# Shaping a minibinder against a Neptuniibacter hemerythrin family protein

The starting design is a 92-residue minibinder against a hemerythrin family protein from Neptuniibacter, possibly a single domain of it. All structures and binding changes here are computed from modelled interfaces, not measured.

Target: MTITSELIWQDQQHQTLFQLIDEIKAEQVDLSTFTRLIDYAEHHFSLEELYMQQLNYPDYEAHFQAHNKFRNELLKMLDGHQEYTPELREMLASFLSEWLKRHIFGVDKRLEAYILASERK

Starting binder: ESKLEKLLEKLAKFAEKNKGKLSKSAIKKAFSEDELEFLAKAFEKAMFIDDADEDEDEDTKVFRKIYNKHDSSSFFIAFMYAFMYVKEKKSQ

Modelled complex:
Amino acid sequence: MTITSELIWQDQQHQTLFQLIDEIKAEQVDLSTFTRLIDYAEHHFSLEELYMQQLNYPDYEAHFQAHNKFRNELLKMLDGHQEYTPELREMLASFLSEWLKRHIFGVDKRLEAYILASERK
Amino acid sequence: ESKLEKLLEKLAKFAEKNKGKLSKSAIKKAFSEDELEFLAKAFEKAMFIDDADEDEDEDTKVFRKIYNKHDSSSFFIAFMYAFMYVKEKKSQ
């Protein structure tokens, strides 16, 4: 597995998110599969947001909005009478993985650098 | 109405009509390759640009207008199918 961050907690949480996304493609998927993903995403986002607030992170608003887009889309997956066929689950998992990769190697990289710089003080 | 707005309305109506039965096959039958490419670019701007700037371009504003007007769950799923179709085609 490719390391996503030099911050051990951040990398561990990123790896867990990828694992939870992959579980959407499992043969036995139920509501708990999605709620575990949502709950863990909230945990991850909340910790990053705490760091951003504590450090007065200049790019807070853009990063926070990126988190909110993800939060809202995950909730939409649970809201509705959609049958989660294997095809839909495959497409959804692929989309969420694409989103997460873009998030990690975009806004998360800038936050990582900022946190590491602040720790060197 | 702009070309993007008409296409988004078409997608939204398609999504409503096919709620619970959306698939790659259904989206490919309903939309041309050019339409899917156009939709994918609009989705890319709306969903993946991390931007707190209140000066959104016109395409993003149209997207938000239509997205908020319709059943967002089915609309999102149909949009996701269009985007992933184009993404997969470019990757493969």

The binder sits mainly on its helices 3 and 5. Its F43, F48, F76, M80, F83 and M84 gather around target F95, while Y81 lies against target E87, L88 and M91. At the edges, binder E44 and K87 form salt bridges with target R102 and E98, respectively. Each mutant is compared with the baseline, the best design so far.

## 1. I77→M, F83→Y, M84→E

In binder helix 5, I77 touches target Q82, F83 touches target F95, and M84 spans target M91, S94 and F95. The mutant's predicted interaction loses much strength against the baseline, and it cannot be placed reliably. A charge and a hydroxyl beside a hydrophobic patch are plausible causes.

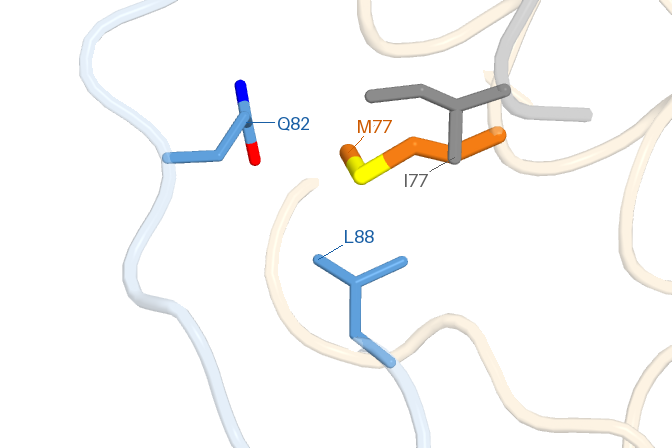
I77→M near target Q82 and L88, with the old side chain gray, the new one orange and target residues blue. In every panel, a dashed line is a polar contact in that particular model; some don't hold up in repeat predictions, and the text doesn't count them.

## 2. M47→Y, I77→F, Y81→R

Binder M47, in helix 3, touches target E73; I77 meets target Q82, and Y81 covers target E87, L88 and M91. Judged against the baseline, these substitutions confer greatly diminished predicted binding.

Y47 keeps its partner, F77 also reaches target M77 and L92, and R81 forms a salt bridge with target E87. But R81 leaves target L88, and binder F83 slips off target F95, perhaps costing more than is gained.

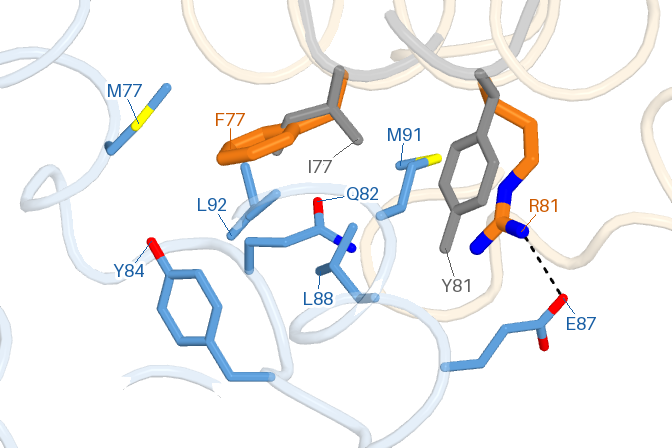
I77→F and Y81→R with target M77, Q82, Y84, E87, L88, M91 and L92.

## 3. D51→P, F76→S

Binder loop residue D51 has no steady contact; F76, in helix 5, rests against target E73 and F95. Introducing the pair raises predicted affinity, and it becomes the baseline.

P51 touches target A62, S76 hydrogen-bonds to target E73 and touches M77, and binder D50 gains a salt bridge with target R110. A hydroxyl probably suits the carboxylate better than a phenyl ring does, and proline may steady the loop; their shares cannot be separated.

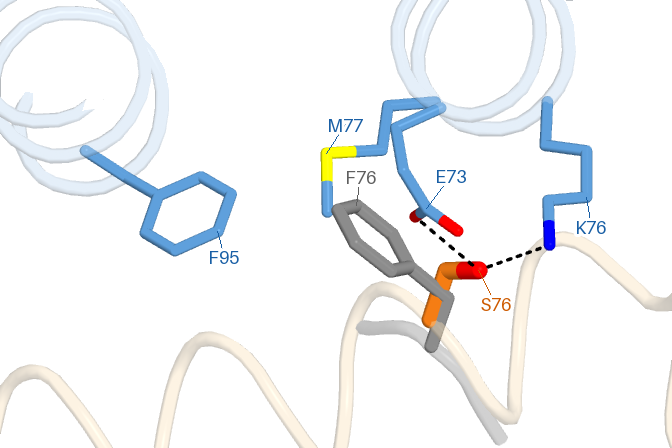
F76→S with target E73, K76, M77 and F95.

## 4. A46→E, F83→V

In helix 3, the backbone of binder A46 hydrogen-bonds to target K69, while binder F83 meets target F95. There is reason to expect much weaker binding from this mutant. No reliable placement emerges. Valine may be too short to reach F95, or glutamate may crowd the backbone bond.

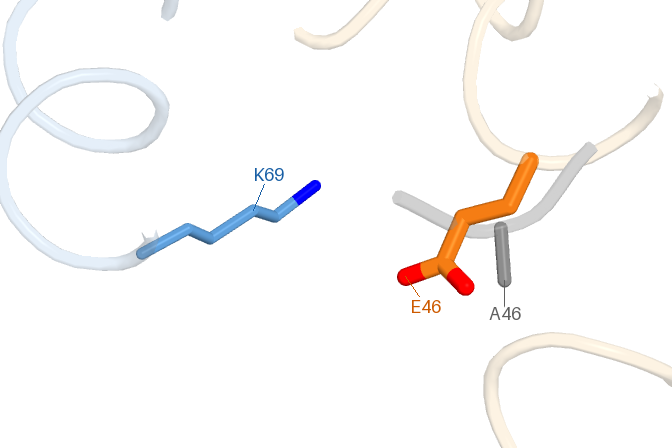
A46→E near target K69, with the mutant laid onto the earlier design's pose.

## 5. R64→N, F79→L

Neither binder R64, in helix 4, nor F79, in helix 5, steadily touches the baseline's target. The predicted interaction gains strength, and both substitutions carry forward.

Neither new residue makes a steady contact either, and the contacts do not explain the gain. R64 lay near target K69 in the starting design, so reduced charge repulsion is one possibility.

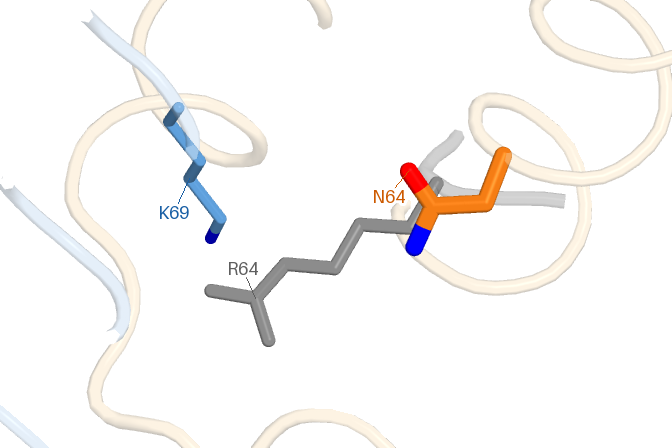
R64→N near target K69.

## 6. P51→R, S74→E, S76→A

Binder P51 now touches target A62 and Q65. In helix 5, S74 grazes target Q82, and S76 hydrogen-bonds to target E73 and touches K76. Against the baseline, the substitutions confer diminished predicted binding.

R51 and E74 find no steady partner, and A76 keeps only target K76. Losing the hydrogen bond and the proline's contacts could both matter.

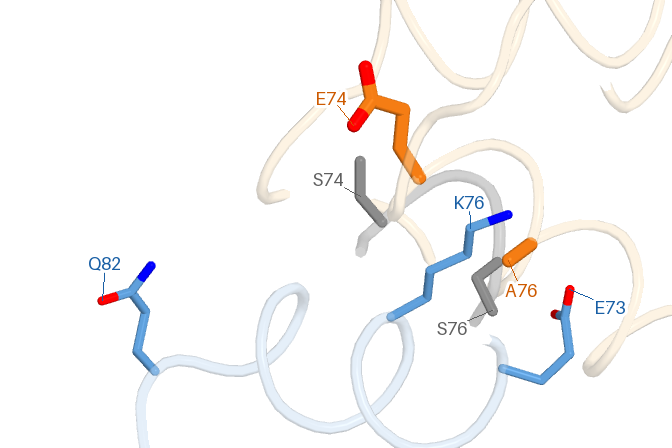
S76→A and S74→E with target E73, K76 and Q82.

## 7. E44→N, M80→Q, F83→M

Binder E44 pairs with target R102, M80 nestles among target M77, M91, L92 and F95, and F83 touches target F95 and E98. Introducing these substitutions lowers predicted affinity.

The binder shifts. N44 trades the salt bridge for a hydrogen bond, Q80 keeps only target M77 and M91, and M83 disengages. Thinner hydrophobic cover over target F95 is a likely contributor.

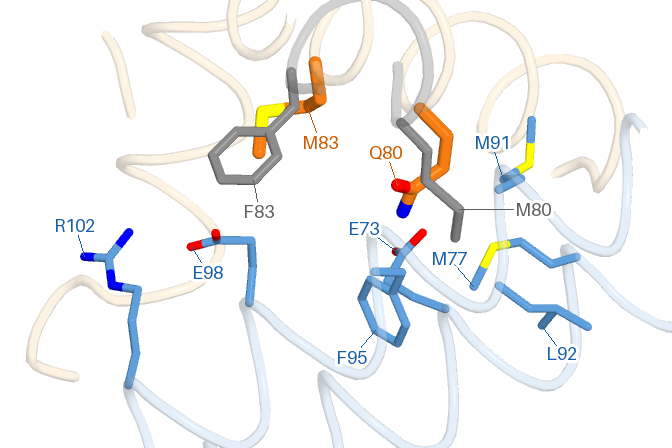
M80→Q and F83→M with target E73, M77, M91, L92, F95, E98 and R102.

## 8. P51→E, S74→P

Again, binder P51 starts against target A62 and Q65, with S74 skimming target Q82. We can expect these substitutions to weaken binding.

Neither replacement holds a contact, the pose moves, and binder F43 leaves target F95. As with arginine, a flexible charged residue at 51 may support the loop less well, though P74 could also disturb its helix.

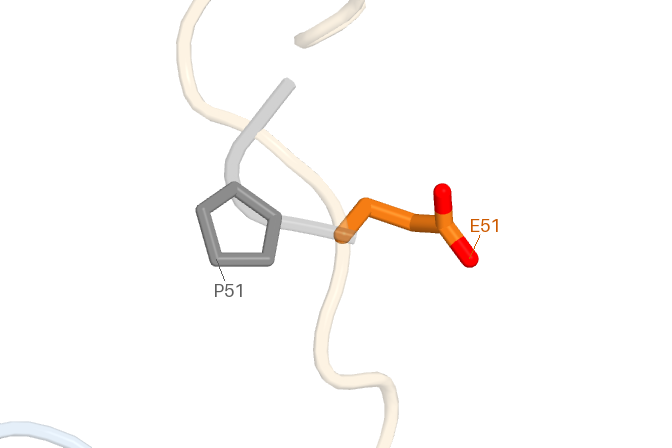
P51→E, with the old binder laid onto the new pose and no target residue close enough to draw.

## 9. F43→Y, S76→A

Binder F43, in helix 3, lies against target F95, and S76 hydrogen-bonds to target E73. The mutant's predicted interaction loses strength against the baseline.

In a shifted pose, Y43 only brushes target M77 and F95, while A76 touches target K76 without the hydrogen bond. The hydroxyl may be unwelcome at 43 and missed at 76.

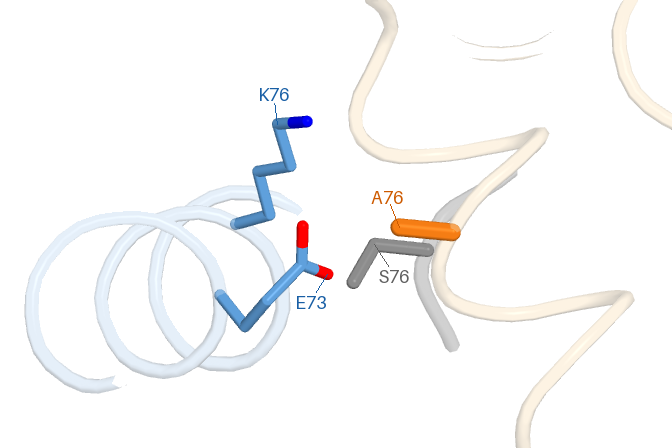
S76→A with target E73 and K76.

## 10. F48→Y, I77→T

Binder F48, in helix 3, rests on target W99 and R102, and I77 on target Q82. Judged against the baseline, the pair confers sharply diminished predicted binding, with no dependable pose. Both substitutions add polarity to nonpolar side chains, which may be costly to bury.

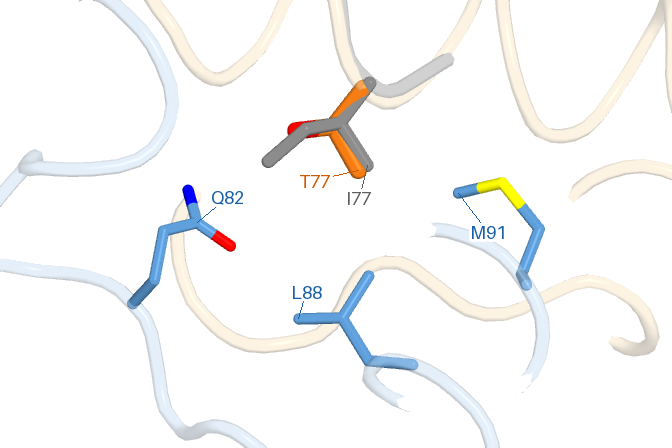
I77→T near target Q82, L88 and M91, with the mutant laid onto the earlier design's pose.

## 11. A52→L, D71→N, F75→L

Binder A52, in a loop, and F75, in helix 5, have no steady contacts; loop residue D71 forms a salt bridge with target K76. Introducing these substitutions raises predicted affinity, giving a new baseline.

L52 reaches target D59, N71 only grazes target K76, and L75 stays unengaged. Binder F48 regains target F95, and binder K19 and D50 pair with target D79 and R110, respectively. Together these may outweigh the lost contacts, including D71's salt bridge.

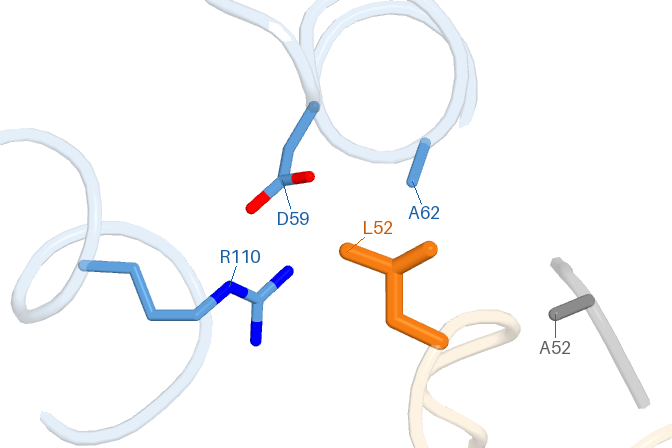
A52→L with target D59, A62 and R110, the old binder laid onto the new pose.

## 12. E44→S, M47→I, Y67→T

Binder E44 pairs with target R102, M47 touches target E73, and Y67, in helix 4, hydrogen-bonds to target E73 and K76. There is reason to expect weaker binding from this mutant.

S44 scarcely reaches R102, I47 touches target W99 instead, and T67 disengages. Serine and threonine are probably too short to sustain these polar links.

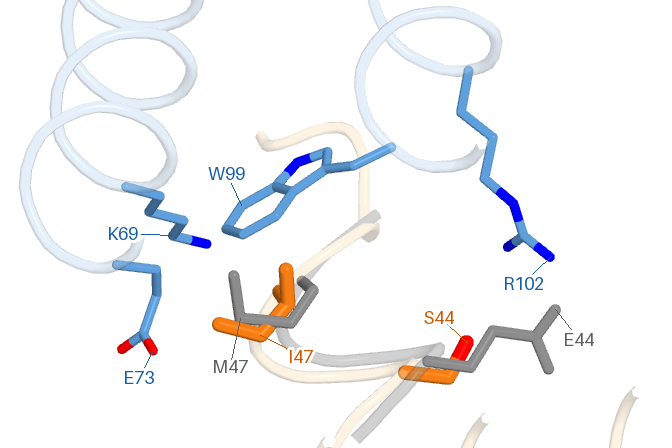
M47→I and E44→S with target K69, E73, W99 and R102.

## 13. S23→T, F43→W, N71→V

Binder loop residues S23 and N71 brush target E87 and K76, respectively, and F43 meets target F95. The predicted interaction loses a great deal of strength.

None of the replacements holds a contact, and binder F48 also leaves target F95. Together with the tyrosine mutant, this suggests that position 43 accommodates larger rings poorly.

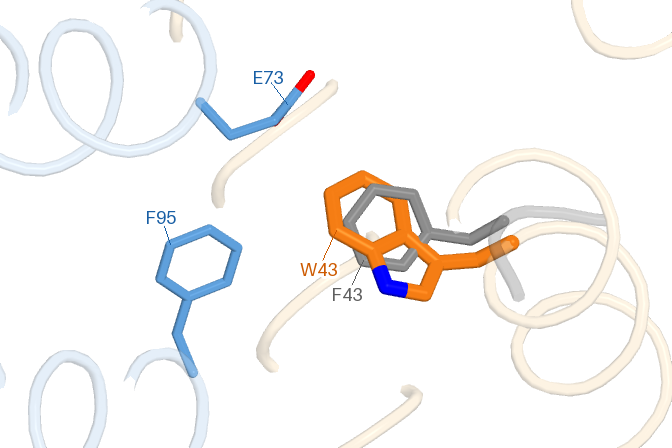
F43→W with target E73 and F95.

## 14. G20→I, M47→I, L52→V

Binder G20, in a loop, skims target H81, Q82 and E83; M47 touches target E73, and L52 target D59. Against the baseline, the substitutions confer far poorer predicted binding, and the placement is uncertain. The loop may need glycine's backbone freedom, but the branched residues at 47 and 52 are also suspects.

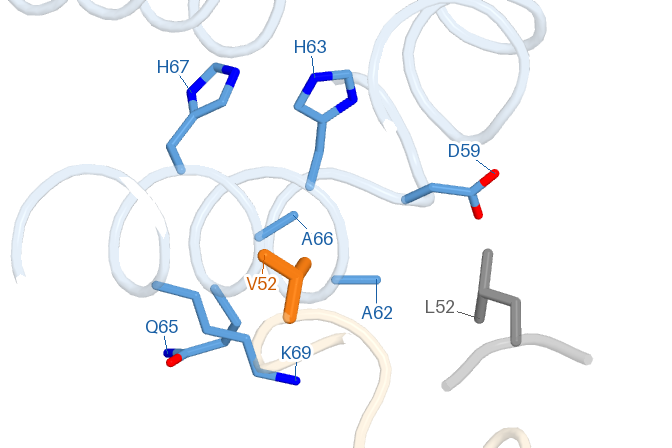
L52→V near target D59, A62, H63, Q65, A66, H67 and K69, with the mutant laid onto the earlier design's pose.

## 15. E44→F, I49→L, Y81→D

Binder E44 pairs with target R102, loop residue I49 grazes target K69, and Y81 hydrogen-bonds to target E87 while covering L88 and M91. Introducing these substitutions greatly lowers predicted affinity.

F44 touches R102 without a salt bridge, L49 changes little, and D81 keeps only target M91. Aspartate may be repelled by target E87 and, like arginine, fails to cover L88.

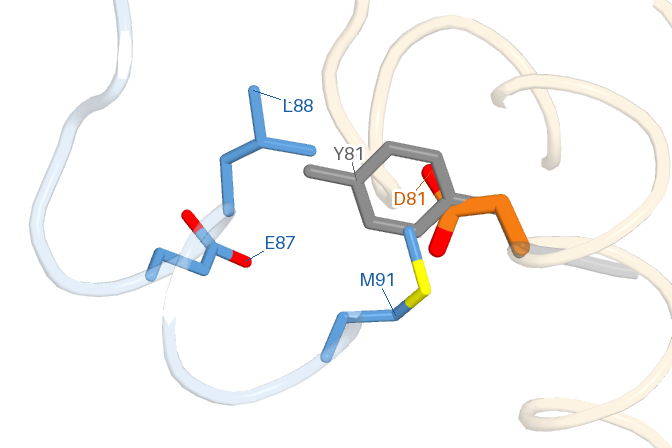
Y81→D with target E87, L88 and M91.

## 16. G20→K, S74→P, S76→V

Binder G20 skims the target's H81–E83 loop, S74 has no steady contact, and S76 hydrogen-bonds to target E73. This combination is expected to weaken binding.

K20 and P74 just brush target E83 and Q82, respectively, and binder K19 and S73 lose target D79. V76 touches target K76 and M77 but, like alanine, cannot donate the side-chain hydrogen bond, a likely part of the loss.

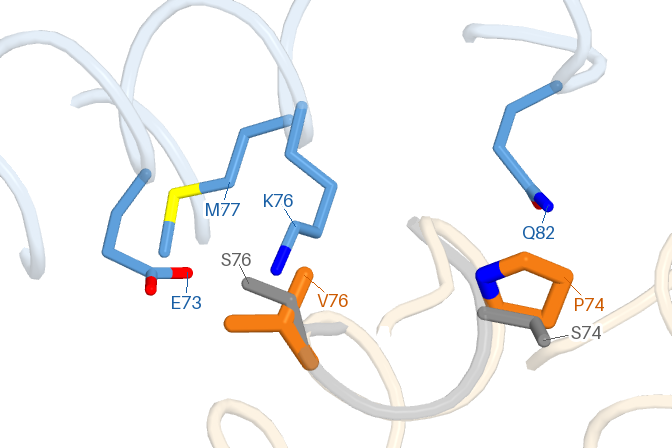
S76→V and S74→P with target E73, K76, M77 and Q82.

## What this target wants

The best design is mutant 11, carrying D51→P, A52→L, R64→N, D71→N, F75→L, F76→S and F79→L. It has a confidently modelled interface and far better predicted binding than the start.

Final binder: ESKLEKLLEKLAKFAEKNKGKLSKSAIKKAFSEDELEFLAKAFEKAMFIDPLDEDEDEDTKVFNKIYNKHNSSSLSIALMYAFMYVKEKKSQ

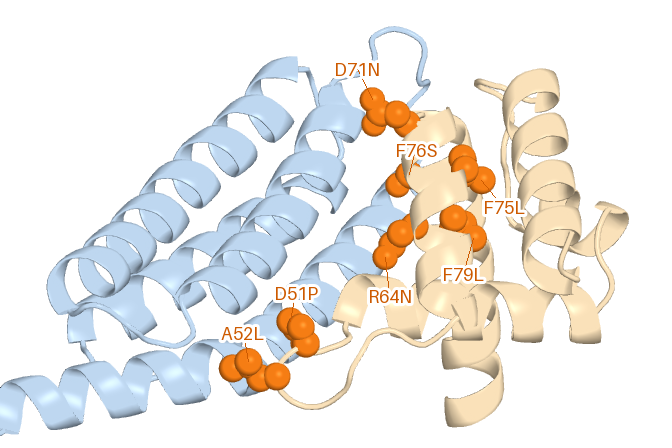
The final complex, with the target pale blue, the binder pale orange and side chains that differ from the start as orange spheres.

Substitutions always came in groups, so individual preferences are inferences. The predictions favor a hydrophobic core over target M91, F95 and W99, supplied by binder phenylalanines at 43, 48 and 83 and methionines at 80 and 84. Beside it, binder I77 and Y81 cover target L88, with Y81 also hydrogen-bonding to target E87.

Around that core, they favor matched polar partners: binder S76 and Y67 for target E73, binder E44 and D50 for target R102 and R110, and binder K19 and K87 for target D79 and E98. Binder P51 and L52 extend the interface to target A62 and D59.

The predictions argue against polar groups in the core, larger rings at binder position 43, charges at 51 or 81, and giving up the hydroxyl at 76 or the acid at 44.